Interviewer: What surface does this nanobody cover on its target, the archaeal ribonuclease P protein component 4? Here are the sequences.

Target: MKTDPKLHALILERIGRLMGLAEENQRKNPSRAKRYVALAGRMSTRYRVRMPERFKKRICKVCSRYWIPGYNVTVRLNRRNRTVEYRCECGALRRFGYTEKKK

Starting nanobody: DVQLVESGGGLVQPGGSLRLSCAASGDTSNIFLMGWYRQAPGKQRELVATINIYGRTEYADSVKGRFTISRDNAKNTVYLQMNSLRPEDTAVYYCNAYVLLEDGSADSYWGQGTLVTVSS

Modelled complex:
């Protein structure tokens, strides 16, 4: 089943809004934030719209928390490997690259 | 973008003290780590000290006990208090900040540097 391009764009926008709501609620209403993450995931699956990587990288793969650095996830640099390391409160670990901005 | 401006460098005698300041401006809300590096002529830039947004610090072994990094969150400013200065601390000192990006990665930014000279 192919997703109409206009519907695809609408679903992406809706996923983005749900992720914004998850961010807004994570501190005061963590269970509500988790529900918004779950809804975004269900929309992605139902409409065959891939979850953008920028959103996947903000969600703990183990416990589904929306990551807020310094609040529920610790962020550290690994200069040797040139990575940013995220350690969730639940113990999960993820790594991403970083770039020196110059010029 | 983030702009970093260092100040406080100068000439000081061995055993003296200096306090460096680094003010961050621009899109500072996603800074998660700031710090100081230094580079002496003919040498590689080396880490001196870092401080994260929650006040946790790290120091190079060569400066432990003599240098203290601190920050003022209200002003987005970090300080490096340098005591018991030695000629080998002579270098250009650079402020550095790491900014988290939406995709989980980071960019780093550098100041222009401030010269610290320790000599009799």
């Amino acid at each position: 089943m192919k997703t109409d391009p206009k519907l695809h764009a609408l679903i992406l926008e809706r996923i983005g809004r749900l992720m914004g709501l998850a961010e807004e609620n994570q501190r005061k209403n963590p269970s509500r934030a988790k529900r918004y993450v779950a809804l975004a995931g269900r929309m992605s699956t139902r409409y065959r719209v891939r979850m953008p990587e920028r959103f996947k990288k903000r969600i703990c793969k183990v416990c589904s928390r929306y990551w807020i650095p310094g609040y529920n996830v610790t962020v550290r640099l690994n200069r040797r490997n040139r990575t940013v390391e995220y350690r969730c409160e639940c113990g999960a670990l993820r790594r991403f690259g970083y770039t020196e901005k110059k010029k | 973008d983030v702009q970093l401006v260092e100040s406080g460098g100068g000439l000081v005698q061995p055993g003296g003290s200096l306090r460096l300041s680094c003010a961050a401006s621009g899109d500072t809300s996603n800074i998660f780590l700031m710090g100081w590096y230094r580079q002496a002529p003919g040498k590689q830039r080396e880490l001196v000290a870092t401080i994260n947004i929650y006040g946790r610090t790290e120091y190079a072994d060569s400066v432990k006990g003599r240098f203290t990094i601190s920050r003022d969150n209200a002003k987005n400013t970090v300080y490096l208090q340098m005591n018991s200065l030695r000629p080998e601390d002579t270098a250009v000192y650079y402020c550095n900040a790491y900014v988290l990006l939406e995709d989980g990665s980071a960019d780093s930014y550098w100041g222009q540097g401030t010269l610290v000279t320790v000599s009799s």

Designer: It covers strands bearing the target's V75, L77 and Y86, a loop at P69 and G70, and the tail from Y98 to K101, with arginines around the edges. Numbering is sequential along each chain, with no antibody scheme. The structures and outcomes here are all computed, with the interface evaluated in models and nothing measured.

Interviewer: The first round is A106L, in CDR3. What happens?

Designer: It is predicted to bind more weakly than the starting design. The binder's A106 shares a backbone hydrogen bond with the target's T99. Leucine could keep that bond in principle, but the mutant has no reliable placement, so crowding by the larger side chain is only a guess.

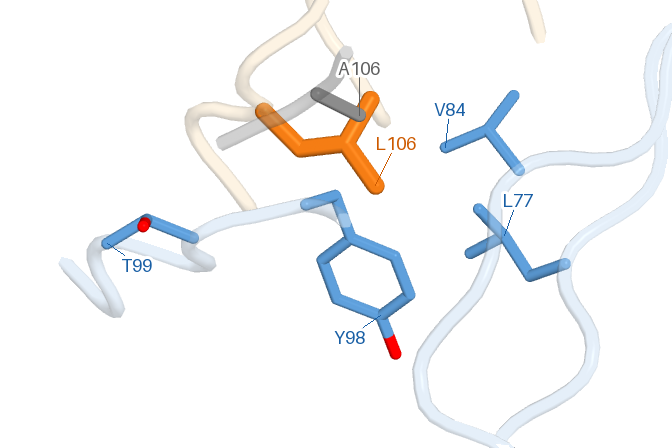
A106L near the target's L77, V84, Y98 and T99, with the old side chain gray, the new one orange and target residues blue. Only one of the repeated predictions is pictured each time, with dashes for its possible hydrogen bonds; a bond that most other predictions lack is treated as absent in the text.

Interviewer: And its neighbor, D107Y?

Designer: That is predicted to be deleterious. The binder's D107 rests against the target's K101, an acid beside a base. Tyrosine gives up the charge and adds a ring, but the modelled complex is too uncertain to show whether either matters.

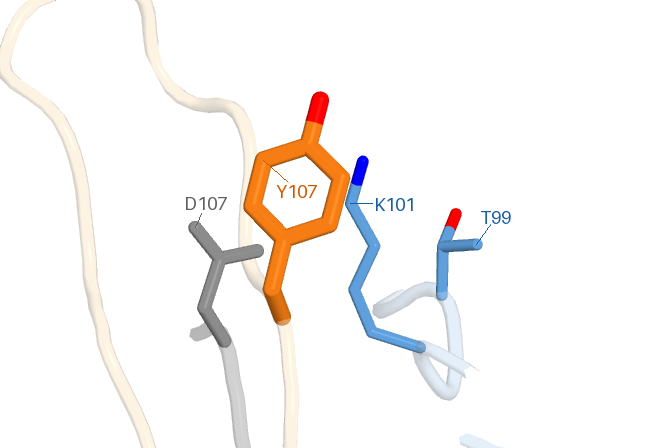
D107Y with the target's T99 and K101.

Interviewer: What about Y98R/S105D, both in CDR3?

Designer: The pair is predicted to bind more weakly, with no dependable pose. The binder's Y98 lies against the target's L77 and the target's own Y98, while S105 grazes the target's V84, F96 and G97. Both mutations bring charge to largely nonpolar surroundings, and either could be responsible.

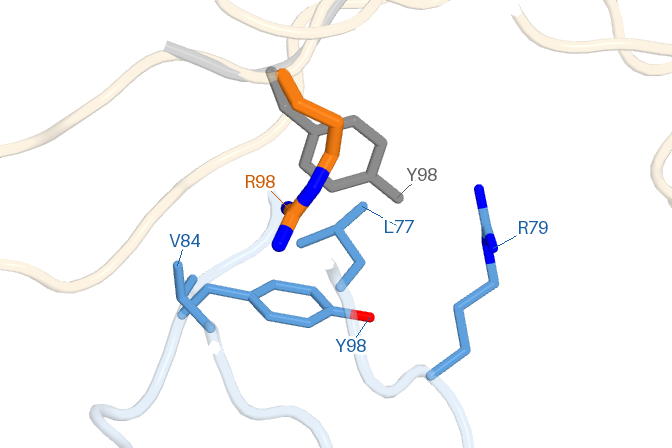
Y98R, laid onto the earlier design's pose, with the target's L77, R79, V84 and Y98.

Interviewer: How does E102G/A106Y fare?

Designer: It is predicted to bind much more weakly. The binder's E102 has a backbone hydrogen bond to the target's R58, and A106 has its link to T99. Glycine may loosen the loop and tyrosine may crowd it, but the pose is unresolved and the effects cannot be separated.

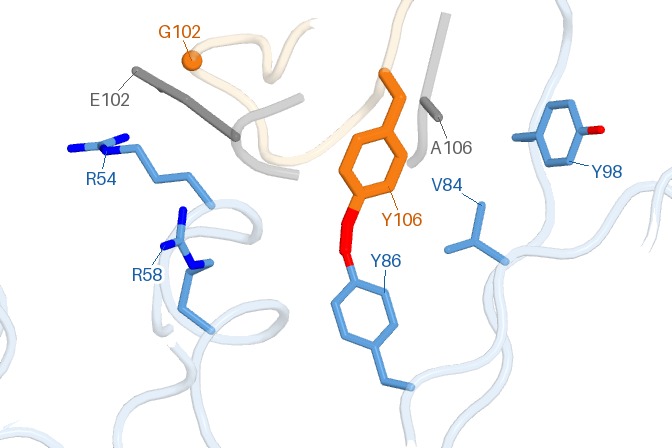
E102G/A106Y among the target's R54, R58, V84, Y86 and Y98.

Interviewer: Next is F32K/G104D, in CDR1 and CDR3.

Designer: This is predicted to be strongly deleterious, and the model cannot place it with confidence. The binder's F32 covers the target's V75 and L77, an oily patch that would seem a poor home for lysine. G104, whose backbone hydrogen-bonds to the target's Y86, also changes, so the blame may be shared.

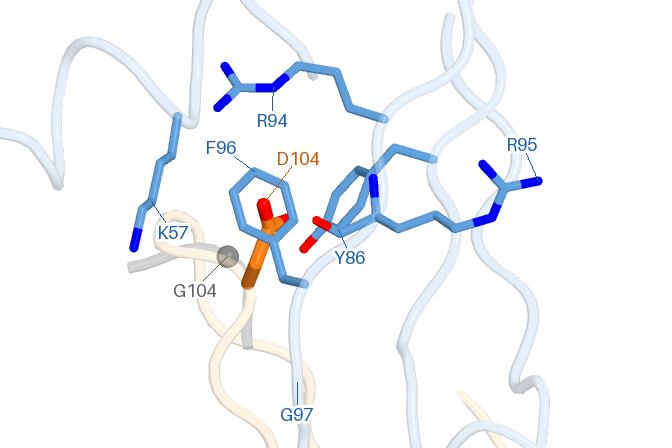
G104D, laid onto the earlier design's pose, with the target's K57, Y86, R94 and F96.

Interviewer: And G104D alone?

Designer: It too is predicted to bind more weakly than the start, though less drastically, which suggests F32K adds its own penalty. The pose is again uncertain. Glycine allows tight turns and close approaches, so aspartate may disturb the backbone shape that reaches the target's Y86.

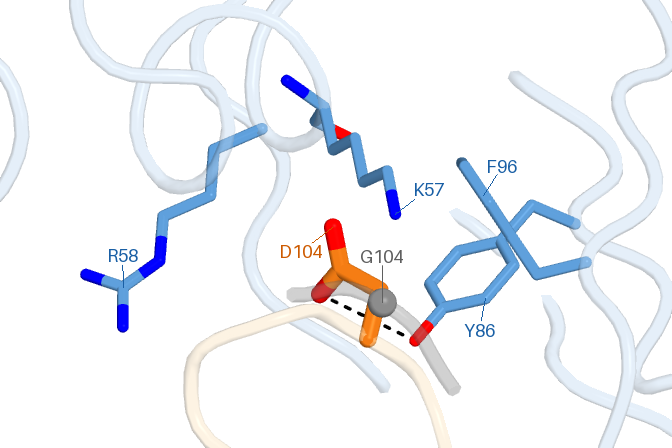
G104D with the target's K57, R58, Y86 and F96.

Interviewer: What does S105M do, one step along?

Designer: It is predicted to bind far more weakly. The binder's serine only brushes the target's V84, F96 and G97, but light contact need not mean spare room. Methionine may be too long for this turn, although no trustworthy structure emerges to confirm that.

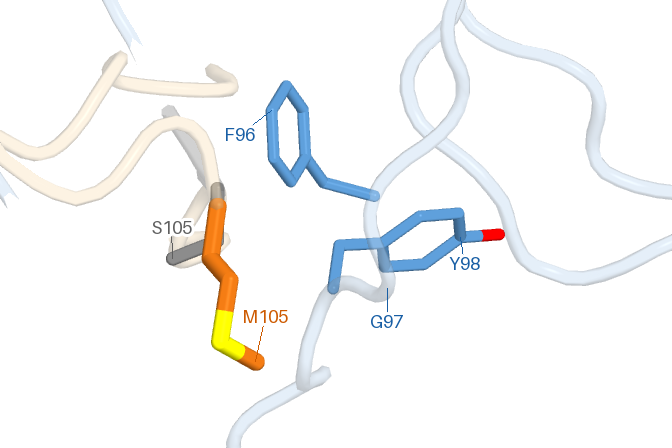
S105M beside the target's F96, G97 and Y98.

Interviewer: Take E102I/A106D, also in CDR3.

Designer: The combination is predicted to be highly deleterious and leaves the binding position unclear. These binder residues make the backbone bonds to the target's R58 and T99. Isoleucine removes an acid near arginine, while aspartate adds one near hydrophobic residues. Either could hurt.

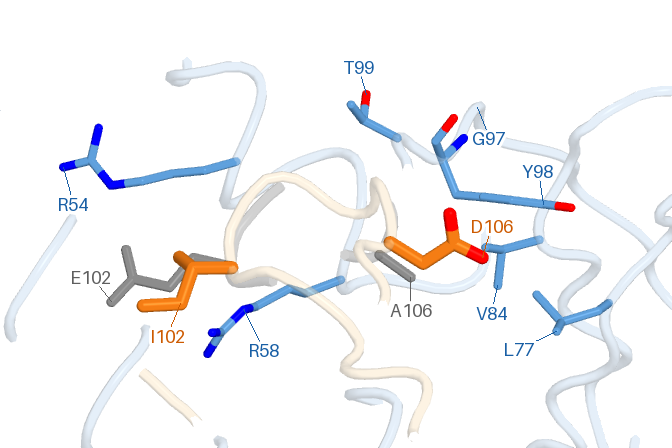
E102I/A106D, laid onto the earlier design's pose, with the target's R58, L77, V84 and T99.

Interviewer: How about L100F, earlier in that loop?

Designer: It is predicted to bind much more weakly. The binder's L100 nestles against the target's P69 and V75. Phenylalanine is hydrophobic too, so I infer that its broad, rigid ring is the wrong shape, though the mutant's pose is too doubtful to show a clash.

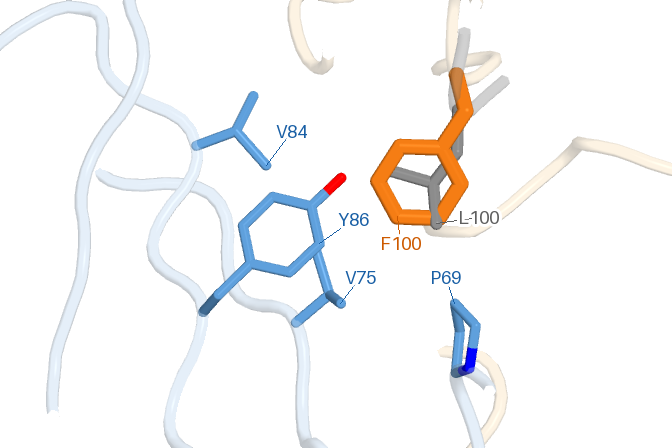
L100F among the target's P69, V75, V84 and Y86.

Interviewer: Over in CDR2, what comes of Y54I?

Designer: It is predicted to be neutral. The binder's tyrosine touches the target's G70 and hydrogen-bonds to its backbone, and isoleucine keeps only the touch. Meanwhile the binder's I53 meets P69 and G70, and D107 gains a hydrogen bond to T99, perhaps offsetting the loss. The starting sequence remains the best design so far.

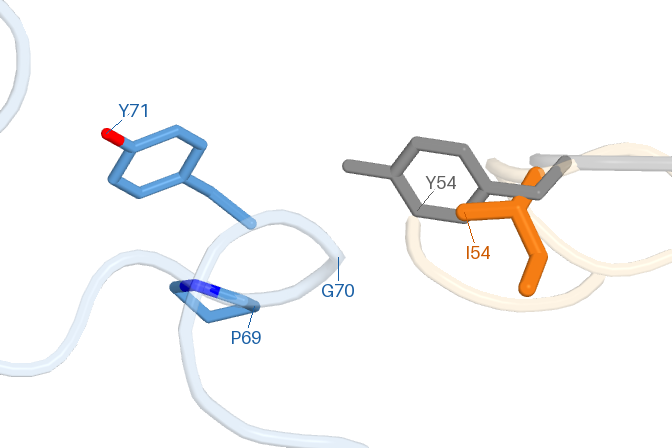
Y54I against the target's P69, G70 and Y71.

Interviewer: And L33Y/T50Y, in CDR1 and CDR2?

Designer: Together they are predicted to bind more weakly. The binder's L33 leans on the target's L77, and T50 just reaches R79. Two new aromatic rings might overfill that space, but with no settled pose I cannot single out either.

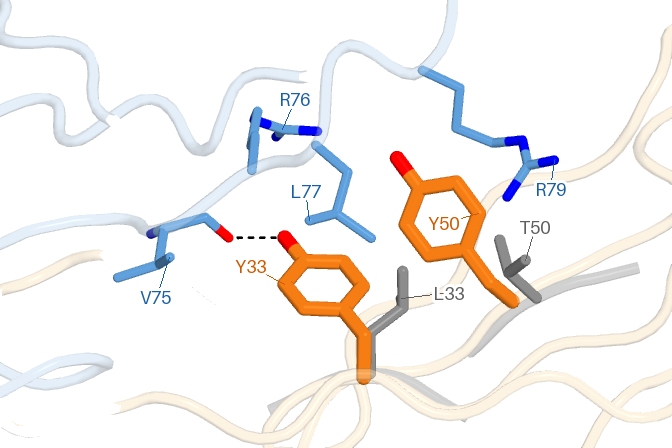
L33Y/T50Y with the target's V75, R76, L77 and R79.

Interviewer: Back in CDR3, what about E102D/D107G?

Designer: The pair is predicted to bind about as tightly as the start. The binder's D102 makes a salt bridge with the target's R58, where glutamate had a backbone hydrogen bond. G107 retains only faint contact with T99 and K101. A gain and a loss may cancel, or both may be unimportant.

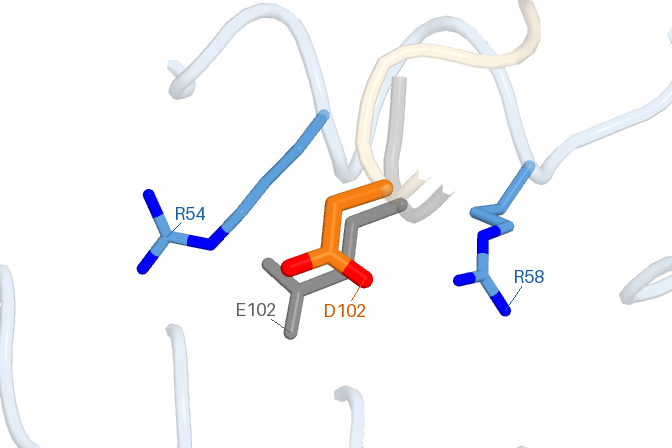
E102D with the target's R54 and R58.

Interviewer: Then L33F/S108N, in CDR1 and CDR3?

Designer: That is predicted to be severely deleterious, without a credible pose. Phenylalanine enlarges the binder residue facing the target's L77. Asparagine replaces S108, whose backbone pairs with the target's T99 and K101. Extra bulk could disrupt either site.

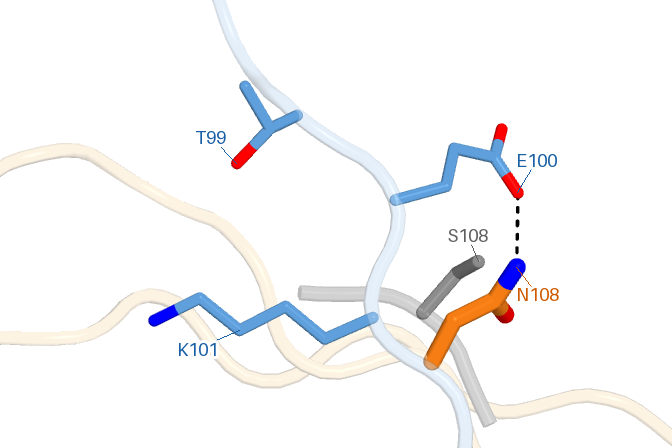
S108N alongside the target's T99, E100 and K101.

Interviewer: What does L33V do by itself?

Designer: It is predicted to be neutral. The binder's valine still reaches the target's L77, so a smaller aliphatic side chain seems sufficient. The aromatic replacements here came with other mutations, so their own effect remains unknown.

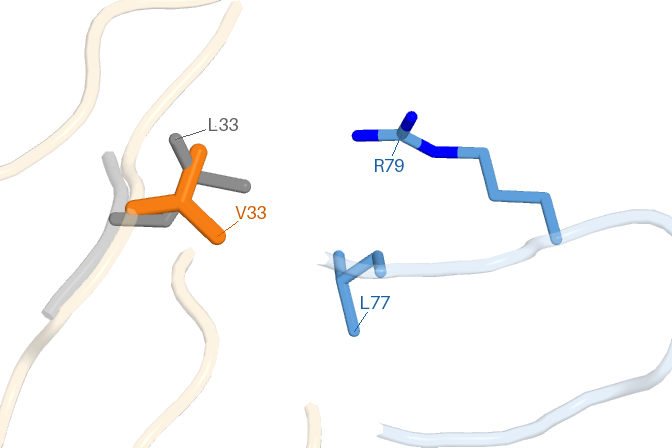
L33V near the target's L77 and R79.

Interviewer: And D107L?

Designer: It is predicted to bind about equally well, so the start is still the best design so far. Leucine lies along the target's T99 and K101, and the binder's D1 picks up a salt bridge with K101. The charge at 107 thus looks dispensable, and its loss alone seems unlikely to explain the D107Y result.

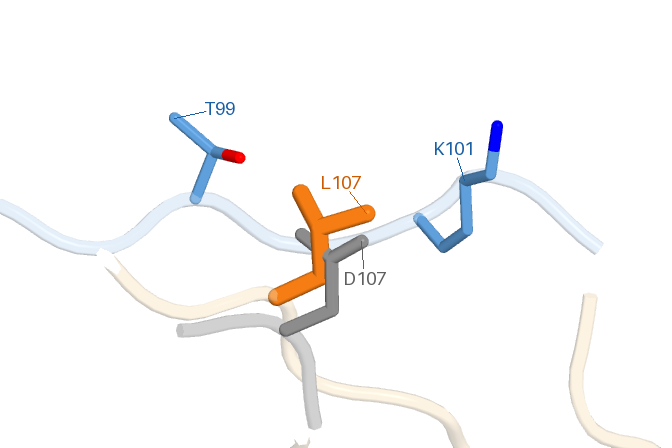
D107L with the target's T99 and K101.

Interviewer: What happens with Y98L, near the start of CDR3?

Designer: It is predicted to bind far more tightly, and becomes the best design so far. Leucine keeps the contact with the target's L77 but gives up the one with the target's Y98, and the pose shifts. The binder's F32 now reaches P69 and G70, its framework Y37 presses against R79, and L33 leaves L77. I infer that the smaller hydrophobic side chain lets the whole face settle better.

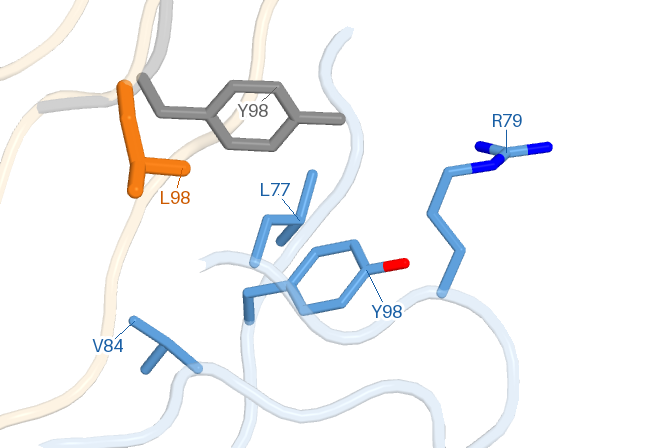
Y98L among the target's L77, R79, V84 and Y98.

Interviewer: With Y98L carried forward, how does F32M/D107Y do?

Designer: It is predicted to be beneficial, and both mutations are kept. The binder's M32 holds the target's P69 and G70 but releases V75, while Y107 spans T99 and K101. The binder's L98 gains contact with the target's V84, and G104 switches its backbone bond from Y86 to K57. A106 loses a backbone bond to G97 but meets the target's Y98, and S108 loses touch with E100.

D107Y was predicted to be deleterious in the starting design, so the shifted pose or M32 may accommodate it. Neither mutation can take the credit alone.

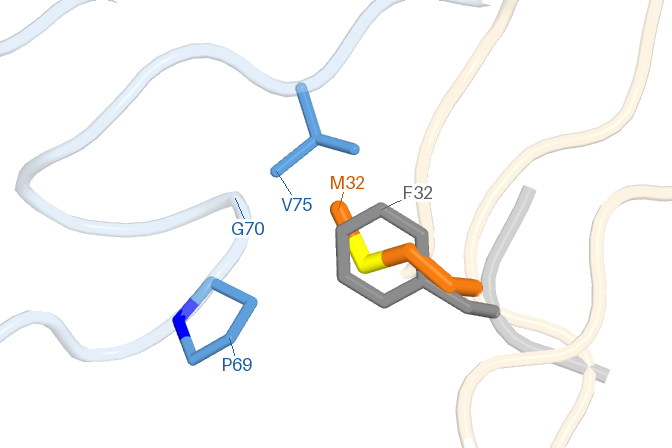
F32M with the target's P69, G70 and V75.

Interviewer: On that background, what about D103I/Y109K, both in CDR3?

Designer: It is predicted to bind much more weakly than the best design so far. The binder's D103 only skims the target's R54, whereas isoleucine contacts K57, R58, W67, P69, Y86 and F96. K109 keeps tyrosine's contact with the target's K101, adds K103 and hydrogen-bonds to its backbone. The binder's L100 also gains Y86.

However, M32 loses the target's G70, G104 its bond to K57, and A106 the target's Y98. The contacts do not clearly explain so large a drop. Removing an acid and adding a base against this positively charged surface may contribute.

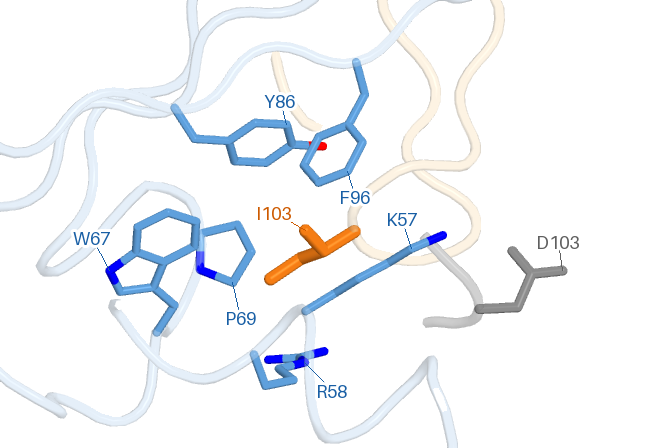
D103I, with the old binder laid onto the new pose, among the target's K57, R58, W67, P69, Y86 and F96.

Interviewer: Which design comes out best overall?

Designer: F32M/Y98L/D107Y, which is predicted to bind far more tightly than the start and has a confidently modelled interface.

Final nanobody: DVQLVESGGGLVQPGGSLRLSCAASGDTSNIMLMGWYRQAPGKQRELVATINIYGRTEYADSVKGRFTISRDNAKNTVYLQMNSLRPEDTAVYYCNALVLLEDGSAYSYWGQGTLVTVSS

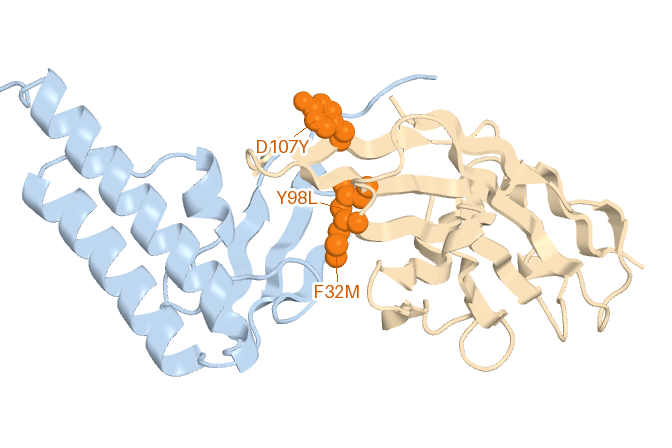
The final complex, with the target pale blue, the binder pale orange and side chains that differ from the start as orange spheres.

Interviewer: So what does this target want from a binder?

Designer: The predictions favor a hydrophobic center of modest size. Leucine at binder position 98, by the target's L77 and V84, gives the clearest gain. L100 and M32 cover the target's P69, with M32 reaching G70. CDR3 then runs along the target's tail, where A106 and S108 pair through their backbones with T99 and K101, and Y107 and Y109 lie against K101.

Around the rim, the final model has the binder's N52, Y54 and R56 at the target's G70 and Y71, and E58 in a salt bridge with R76. Framework residues Y37, R45 and W110 surround the target's R79, although R45 brings a like charge close. Of these, only Y54 is varied, and isoleucine serves about as well in the starting design.

The predictions favor keeping G104, S105 and A106 small and avoiding phenylalanine at 100. More tentatively, they argue against charge at 32 or 98 and against making the binder more positive near the target's lysines and arginines. Position 107 appears to depend on its context, and extra contacts alone are no guarantee of tighter predicted binding.